Edits to a nanobody directed at a Bacteroidales nucleotidyltransferase domain-containing protein

The starting design was a nanobody (VHH) modelled against a nucleotidyltransferase domain-containing protein from a Bacteroidales bacterium, which it met with all three CDR loops and part of its framework.

Target sequence: MNIAIQNLASDLKSRFPEICFAFLFGSSQDGEVREGADIDLAVWLEDPSKRAELIPRIIGVVEAVVPRISCDLTLLNDAGEQLAFEALTGRELFIRDEAMDHYAAWYSLTCREYEDTIAWMKKQLLYRGYEVQWDH

Starting design: QVQLQESGGGLVQPGGSLRLSCAASGFTIERAAMRWYRQAPGEEREFVAFIFMGSDHTNYADSVKGRFTISRDNGKNTLYLQMNSLKPEDTAVYFCVALRRDGKYSWGQGTQVTVSS

Here is the predicted structure of the unmutated complex.
Amino acid sequence: MNIAIQNLASDLKSRFPEICFAFLFGSSQDGEVREGADIDLAVWLEDPSKRAELIPRIIGVVEAVVPRISCDLTLLNDAGEQLAFEALTGRELFIRDEAMDHYAAWYSLTCREYEDTIAWMKKQLLYRGYEVQWDH
Amino acid sequence: QVQLQESGGGLVQPGGSLRLSCAASGFTIERAAMRWYRQAPGEEREFVAFIFMGSDHTNYADSVKGRFTISRDNGKNTLYLQMNSLKPEDTAVYFCVALRRDGKYSWGQGTQVTVSS
Repeated sequence: MNIAIQNLASDLKSRFPEICFAFLFGSSQDGEVREGADIDLAVWLEDPSKRAELIPRIIGVVEAVVPRISCDLTLLNDAGEQLAFEALTGRELFIRDEAMDHYAAWYSLTCREYEDTIAWMKKQLLYRGYEVQWDH
Repeated sequence: QVQLQESGGGLVQPGGSLRLSCAASGFTIERAAMRWYRQAPGEEREFVAFIFMGSDHTNYADSVKGRFTISRDNGKNTLYLQMNSLKPEDTAVYFCVALRRDGKYSWGQGTQVTVSS
């Protein structure tokens, strides 16, 4: 099924001023989702101390907009580097103009941490004799 | 100084094509995440397309997927948006945006695209 990503983005942006920026990632980022599958949503909260109230409300809105799909919400304020990088390369729902500096700082940190991890993984693959088709 | 200069906009009939360019100076676009946004009068700015630094990883808005292609030419330090099968709802000012690895970002001034018969 195809989800209406622009409608989801509009609803989240209008209902949750507490969300500074939001992304879809994983297999759902292009809007094609099987019934019964998860939608992977990532958000950055202006005040993460409010997460206990906000997380269930955000999931509720997403599941009302995209019926028969469960929402898997990632809070970018404290996500690990792999999930953060997946969201960073994911599909942008919105970035509020007033949050651009926060987004840019998060982007910069996430890229540096992920690149360090990738460099380490490449060394492990080459050390173990794996042939990797990087240039094909 | 860092600059982004869009060009290639204009008036085109529905079904037509345009190629937008975004020439970058003061940094290397290969090392930046590049985006196109668009904004129609009275509307909020809308995401169009994304290409990640150092890769061919791309994302598109649903409304343009299959019709638009983001790409870059690192030798010319220029970002492109190929727009095919244009529709009246594609009418907007198109902006390119660069977000560099160090967390600095820059906006272009925009180029007008008008799709009308």

CDR3 lay along a helical stretch from target Met100 to Glu115, while CDR2 covered a patch around target Phe85, Leu88, Thr89 and Tyr107. Binder Arg35, Glu44 and Arg45 formed salt bridges with target Glu92, Lys13 and Asp97, respectively. Numbering is sequential along each chain, not by an antibody scheme, and every edit was made in the binder. Each candidate was built from and compared with the baseline, the best design at that point. All structures and binding effects described here were computed, not measured.

(1) The first candidate had isoleucine in place of Phe50 and glutamine in place of Phe52 in CDR2, with methionine in place of Gly103 in CDR3. Phe52 had rested against target Phe85, Leu88, Thr89 and Tyr107, while the other two only grazed the target. Binding was predicted to be much weaker, and no reliable pose emerged. Loss of aromatic packing was a plausible cause, but the three edits could not be separated.

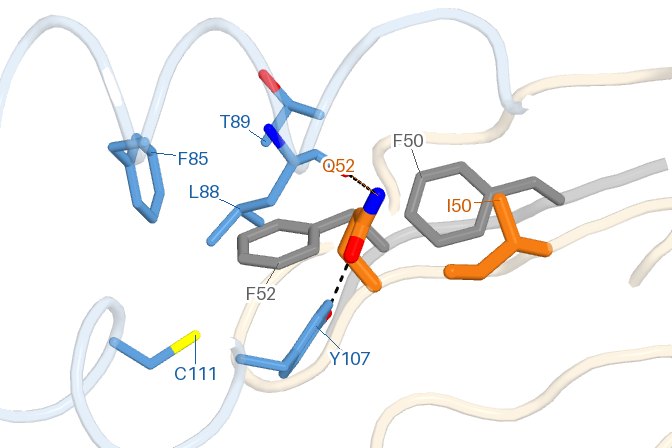
Glutamine in place of Phe52 and isoleucine in place of Phe50 near target Phe85, Leu88, Thr89 and Tyr107, with old side chains gray, new ones orange and target residues blue. In every panel, a dashed line is a polar contact in that particular model; the text follows the consensus of the predictions, so the two can differ.

(2) Valine was put in place of Asn59, a CDR2 residue that had hydrogen-bonded to target Gln29 and the backbone of target Thr89 and Gly90. The model suggested far lower affinity than before. The binder could not be placed with confidence, perhaps because a valine side chain cannot form hydrogen bonds.

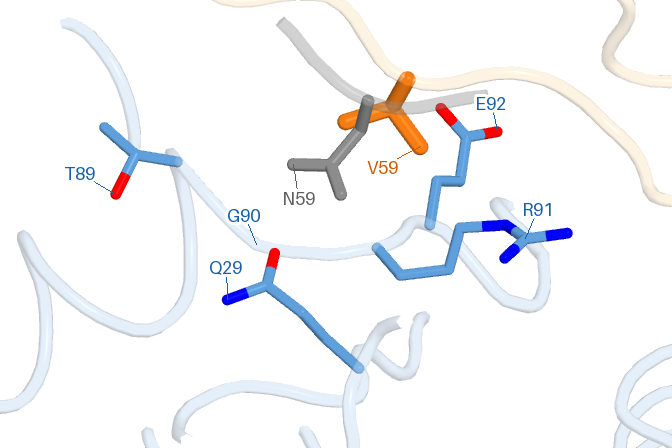
Valine in place of Asn59, with target Gln29, Thr89, Gly90 and Arg91.

(3) Arginine was evaluated in place of Ala33, which had touched target Tyr107 from CDR1. This binder was expected to bind much more weakly than the baseline. Its position on the target was uncertain, and the long, charged side chain probably did not fit where a methyl group had sat.

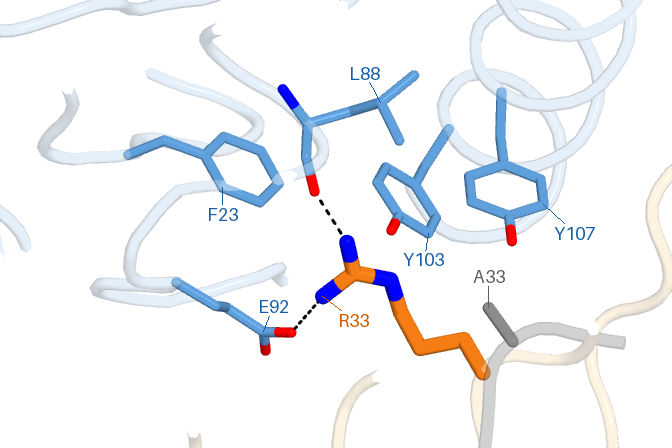
Arginine in place of Ala33, with target Leu88, Glu92, Tyr103 and Tyr107.

(4) Tyrosine in place of Phe52 added a hydroxyl to the ring lying against target Phe85, Leu88, Thr89 and Tyr107. The substitution enhanced predicted affinity and was carried forward. Tyr52 touched the same four residues, so the contacts did not explain the gain.

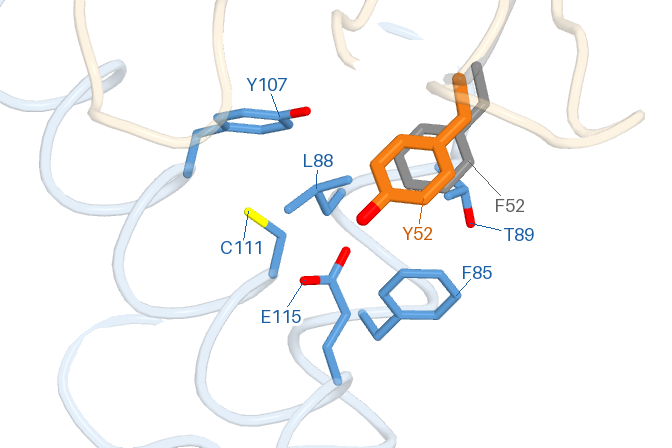
Tyrosine in place of Phe52, with target Phe85, Leu88, Thr89, Tyr107 and Glu115.

(5) Histidine was put in place of Arg35 in CDR1, which had paired with target Glu92 and both hydrogen-bonded to and leaned on target Tyr103. The variant was predicted to bind far more weakly than the baseline. No dependable complex was obtained. Histidine, shorter and mostly uncharged, presumably could not sustain the salt bridge.

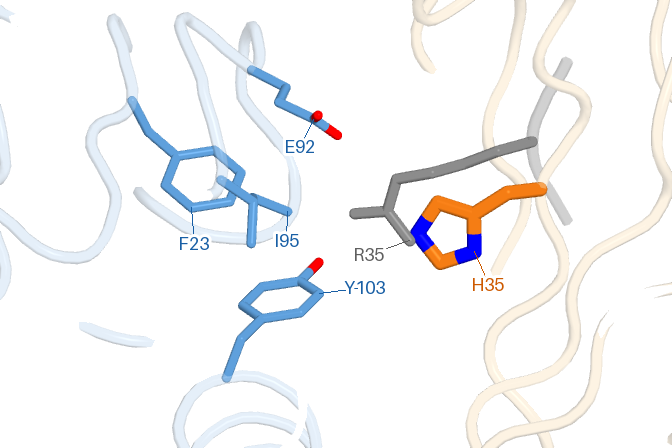
Histidine in place of Arg35, with target Phe23, Glu92, Ile95 and Tyr103.

(6) Aspartate in place of Leu99 changed a CDR3 residue nestled against target Tyr103, Ala104 and Tyr107. The model put affinity far lower than before. The binder shifted, with Asp99 hydrogen-bonding to target Ser108 and Tyr52 reaching target Cys111 and Glu115, while framework Tyr37 and Phe47 lost their contacts with target Glu92 and Arg91, respectively. A carboxylate was probably ill suited to the largely nonpolar patch that leucine had covered.

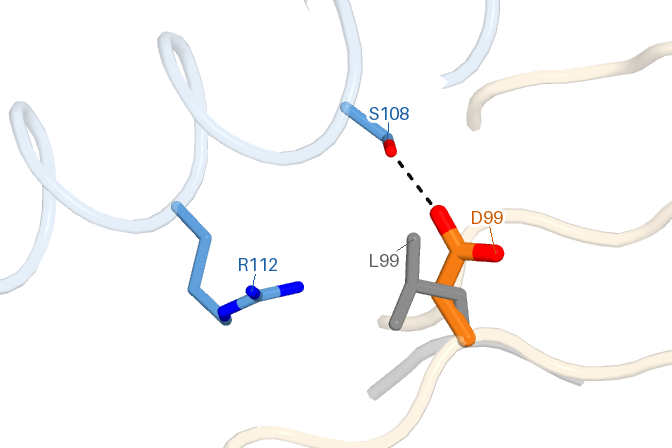
Aspartate in place of Leu99, with target Ser108 and Arg112 and the old binder laid onto the new pose.

(7) This candidate combined threonine in place of Phe50, glutamine in place of Asn59 and tyrosine in place of Gly103. Asn59 had bonded to target Gln29, Thr89 and Gly90, whereas Phe50 had only brushed target Leu88 and Thr89, and Gly103 target Ala104 and Ser108. Computed binding was much weaker than for the baseline. No trustworthy pose was found, and no single edit could be blamed.

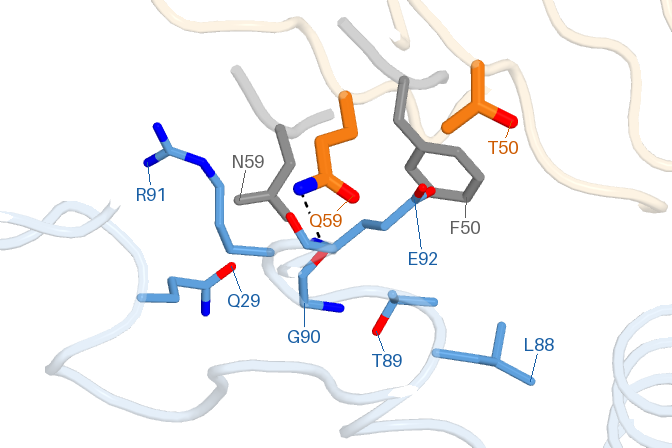
Glutamine in place of Asn59 and threonine in place of Phe50, with target Gln29, Leu88, Thr89 and Arg91.

(8) Tryptophan was put in place of Arg101 in CDR3, which had formed a salt bridge with target Glu115, touched target Arg112 and bonded through its backbone to target Ser108. The substitution greatly reduced predicted affinity. Trp101 kept the backbone bond, added another to target Arg112 and touched target Cys111, but the salt bridge was gone, as was the bond from binder Asn59 to target Gln29. The new contacts apparently did not compensate.

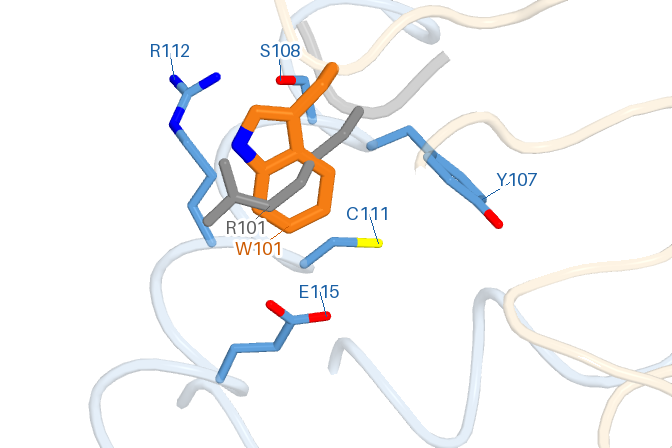
Tryptophan in place of Arg101, with target Ser108, Cys111, Arg112 and Glu115.

(9) Arginine in place of Asn59 altered the residue bonded to target Gln29, Thr89 and Gly90 and lying against target Arg91. Far weaker binding than the baseline's was expected of this variant. Its pose was unresolved, possibly because a bulky cation fitted poorly beside target Arg91.

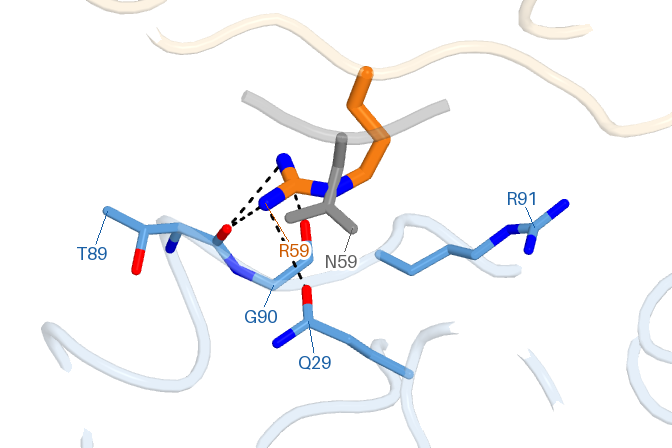
Arginine in place of Asn59, with target Gln29, Thr89, Gly90 and Arg91.

(10) Methionine was put in place of Leu99, which had contacted target Tyr103, Ala104 and Tyr107. The model suggested higher affinity than before, and the edit joined Tyr52 in the baseline. Met99 kept those contacts and bonded through its backbone to target Tyr107, while binder Tyr52 gained contact with target Cys111. A flexible, unbranched nonpolar chain may have let the loop settle better on the helix.

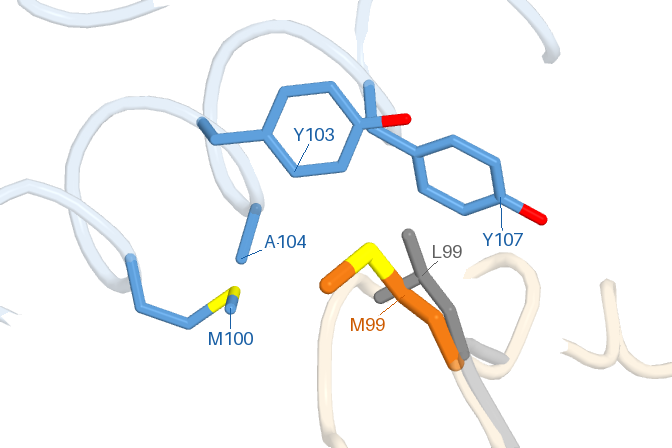
Methionine in place of Leu99, with target Met100, Tyr103, Ala104 and Tyr107.

(11) Phenylalanine was evaluated in place of Tyr52, which by then touched target Phe85, Leu88, Thr89, Tyr107 and Cys111. This binder was predicted to bind about as strongly as the baseline, which was retained. Phe52 kept only the first three contacts, but new hydrogen bonds from binder His57 and Asp102 to target Thr89 and Ser108 may have offset the loss.

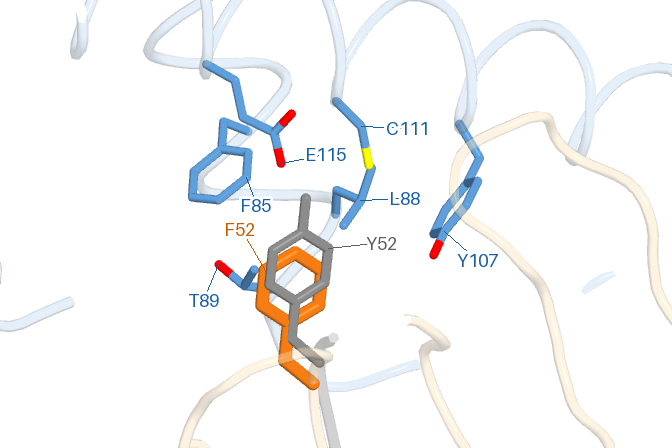
Phenylalanine in place of Tyr52, with target Phe85, Leu88, Thr89, Tyr107 and Cys111.

(12) This candidate carried tyrosine in place of Phe50, tyrosine in place of Arg101 and phenylalanine in place of Tyr105. Phe50 had rested on target Thr89, Arg101 had paired with target Glu115, and Tyr105 had hydrogen-bonded to target Asp101. Together the edits sharply reduced modelled affinity and left no credible pose. Removing the charge and the hydroxyl behind those polar contacts may have contributed, although neither change was isolated.

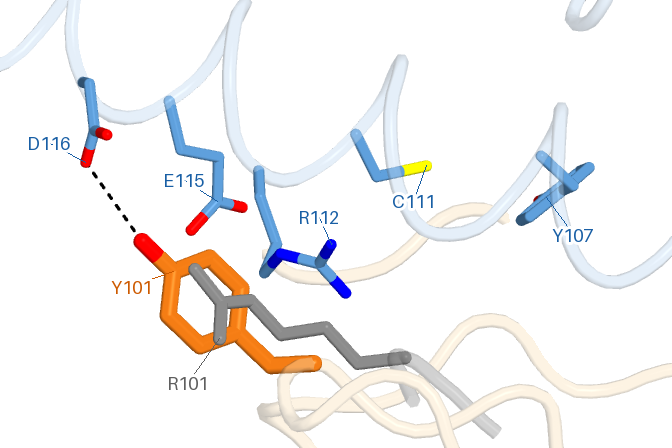
Tyrosine in place of Arg101, with target Cys111, Arg112, Glu115 and Asp116.

(13) Isoleucine in place of Phe50, the neighbor of target Thr89, was tried alone. The variant was predicted to show much weaker binding than the baseline. Ile50 only skimmed target Tyr103 and Tyr107, and despite new backbone bonds elsewhere, binder Tyr37 and Phe47 lost hold of target Glu92 and Arg91, respectively. The Phe50 ring may therefore have supported the adjoining framework contacts.

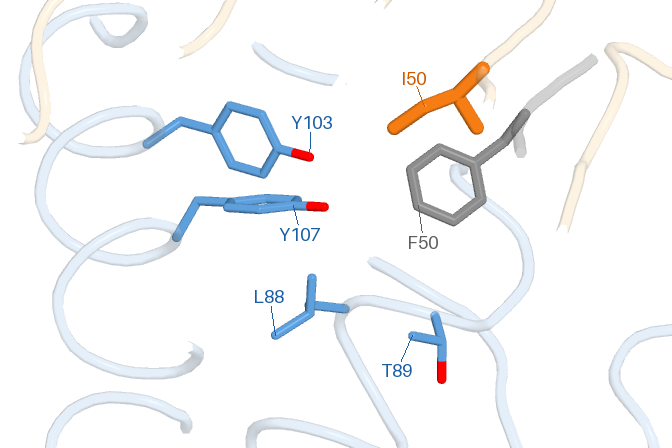
Isoleucine in place of Phe50, with target Leu88, Thr89, Tyr103 and Tyr107.

(14) This candidate had isoleucine in place of Thr58, glutamine in place of Asn59 and leucine in place of Arg100. Thr58 had made no lasting target contact, Asn59 had bonded to target Gln29, Thr89 and Gly90, and Arg100 had grazed target Tyr107. The model suggested higher affinity, and all three edits entered the baseline. Gln59 kept the bonds to target Gln29 and Thr89 and still lay against target Gly90 and Arg91, while Ile58 and Leu100 added no contacts. The contacts did not account for the gain, which could be credited only to the set.

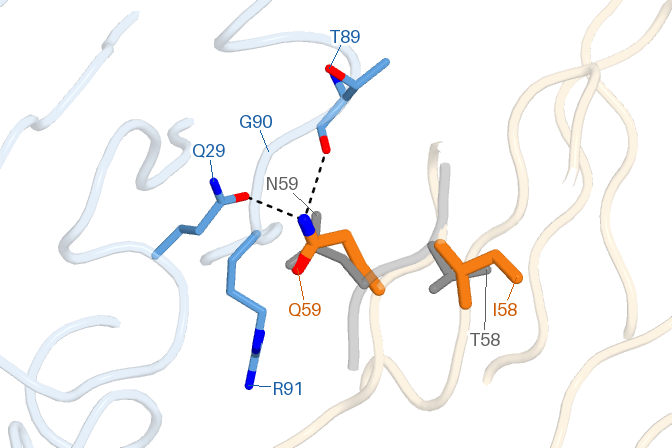
Glutamine in place of Asn59 and isoleucine in place of Thr58, with target Gln29, Thr89, Gly90 and Arg91.

(15) Lysine was evaluated in place of Arg35, the partner of target Glu92 and Tyr103. This binder was computed to bind about as strongly as the baseline, and the edit was not kept. Lys35 reproduced the salt bridge, hydrogen bond and packing, suggesting that either long, positive side chain could serve.

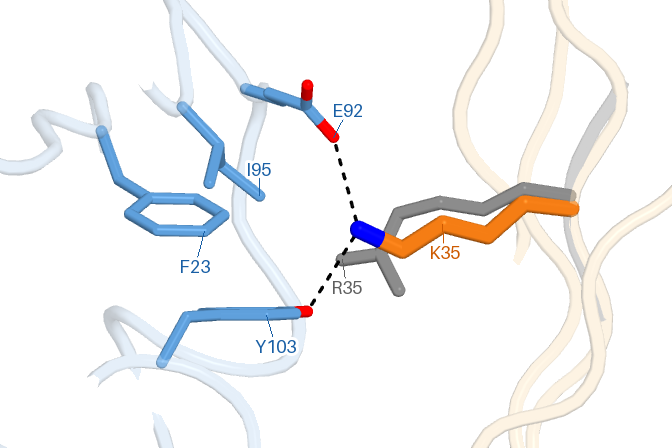
Lysine in place of Arg35, with target Phe23, Glu92, Ile95 and Tyr103.

(16) Phenylalanine was again put in place of Tyr52, which now hydrogen-bonded to target Glu115 besides touching target Phe85, Leu88, Thr89, Tyr107 and Cys111. The substitution was roughly neutral for predicted affinity, and Tyr52 stayed. Phe52 lost the hydrogen bond but kept the packing, implying that the ring mattered more than the hydroxyl in this background.

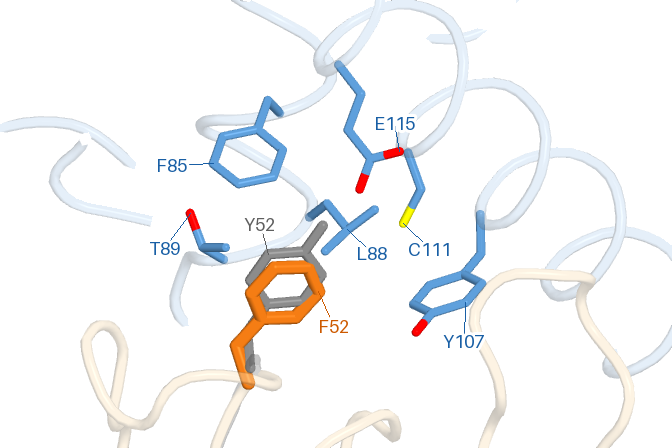
Phenylalanine in place of Tyr52, with target Phe85, Tyr107, Cys111 and Glu115.

(17) Asparagine in place of Tyr105 changed a CDR3 residue that had covered target Met100 and Ala104 and bonded to target Asp101. The variant was expected to bind far more weakly than the baseline. It adopted a different pose, in which Asn105 made no persistent target contact. The small amide probably lacked both the reach and the packing surface of tyrosine.

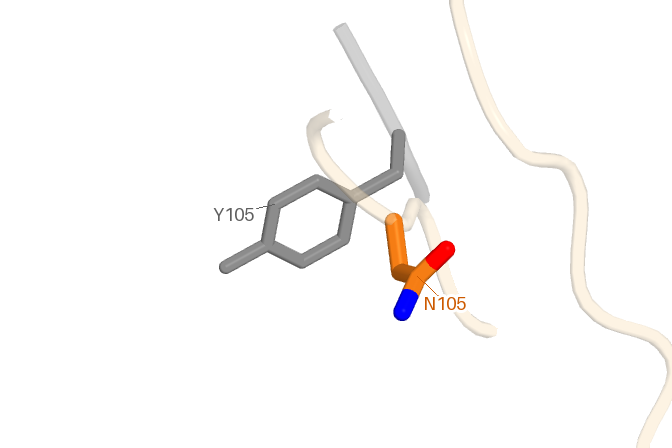
Asparagine in place of Tyr105, with the old binder laid onto the new pose.

(18) Histidine in place of Arg35, which still engaged target Glu92 and Tyr103, was tried on the updated baseline. The model suggested far lower affinity and again gave no reliable placement. Given that lysine had been tolerated, the likely cause was loss of charge, reach or both.

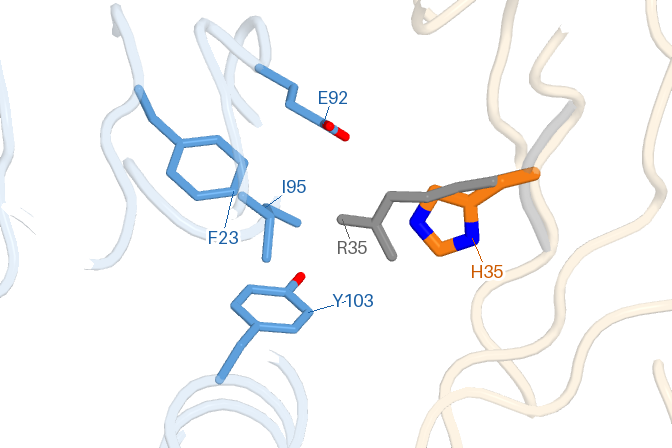
Histidine in place of Arg35, with target Glu92 and Tyr103 and the variant laid onto the earlier design's pose.

The best design overall was candidate 14, which differed from the start by Tyr52, Ile58, Gln59, Met99 and Leu100. It was predicted to bind far more strongly than the starting design, and its interface was modelled with confidence.

Final design: QVQLQESGGGLVQPGGSLRLSCAASGFTIERAAMRWYRQAPGEEREFVAFIYMGSDHIQYADSVKGRFTISRDNGKNTLYLQMNSLKPEDTAVYFCVAMLRDGKYSWGQGTQVTVSS

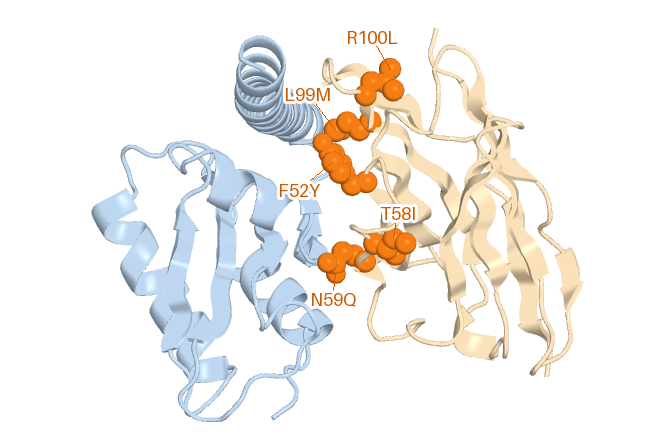
The whole final complex, with the target pale blue, the binder pale orange and side chains that differ from the start as orange spheres.

Against this target, the predictions favored aromatic and nonpolar packing flanked by charge pairs. The packing came from tyrosine or phenylalanine at binder position 52, over target Phe85, Leu88 and Thr89, and from methionine at 99, over target Tyr103, Ala104 and Tyr107. The charge pairs came from arginine or lysine at binder position 35, facing target Glu92, and arginine at 101, facing target Glu115 and Asp116. Also favored in the binder were a small residue at 33, phenylalanine at 50, an amide at 59 for target Gln29 and the Thr89 backbone, and tyrosine at 105 for target Met100, Asp101 and Ala104. Binder Ile58, Gln59 and Leu100 were supported only as a group.

The predictions disfavored arginine at binder position 33, histidine at 35, isoleucine at 50, valine or arginine at 59, aspartate at 99, tryptophan at 101 and asparagine at 105. They also favored leaving the framework seated on the target strand at Arg91 and Glu92, since candidates that loosened those contacts had much weaker predicted binding despite gaining contacts elsewhere.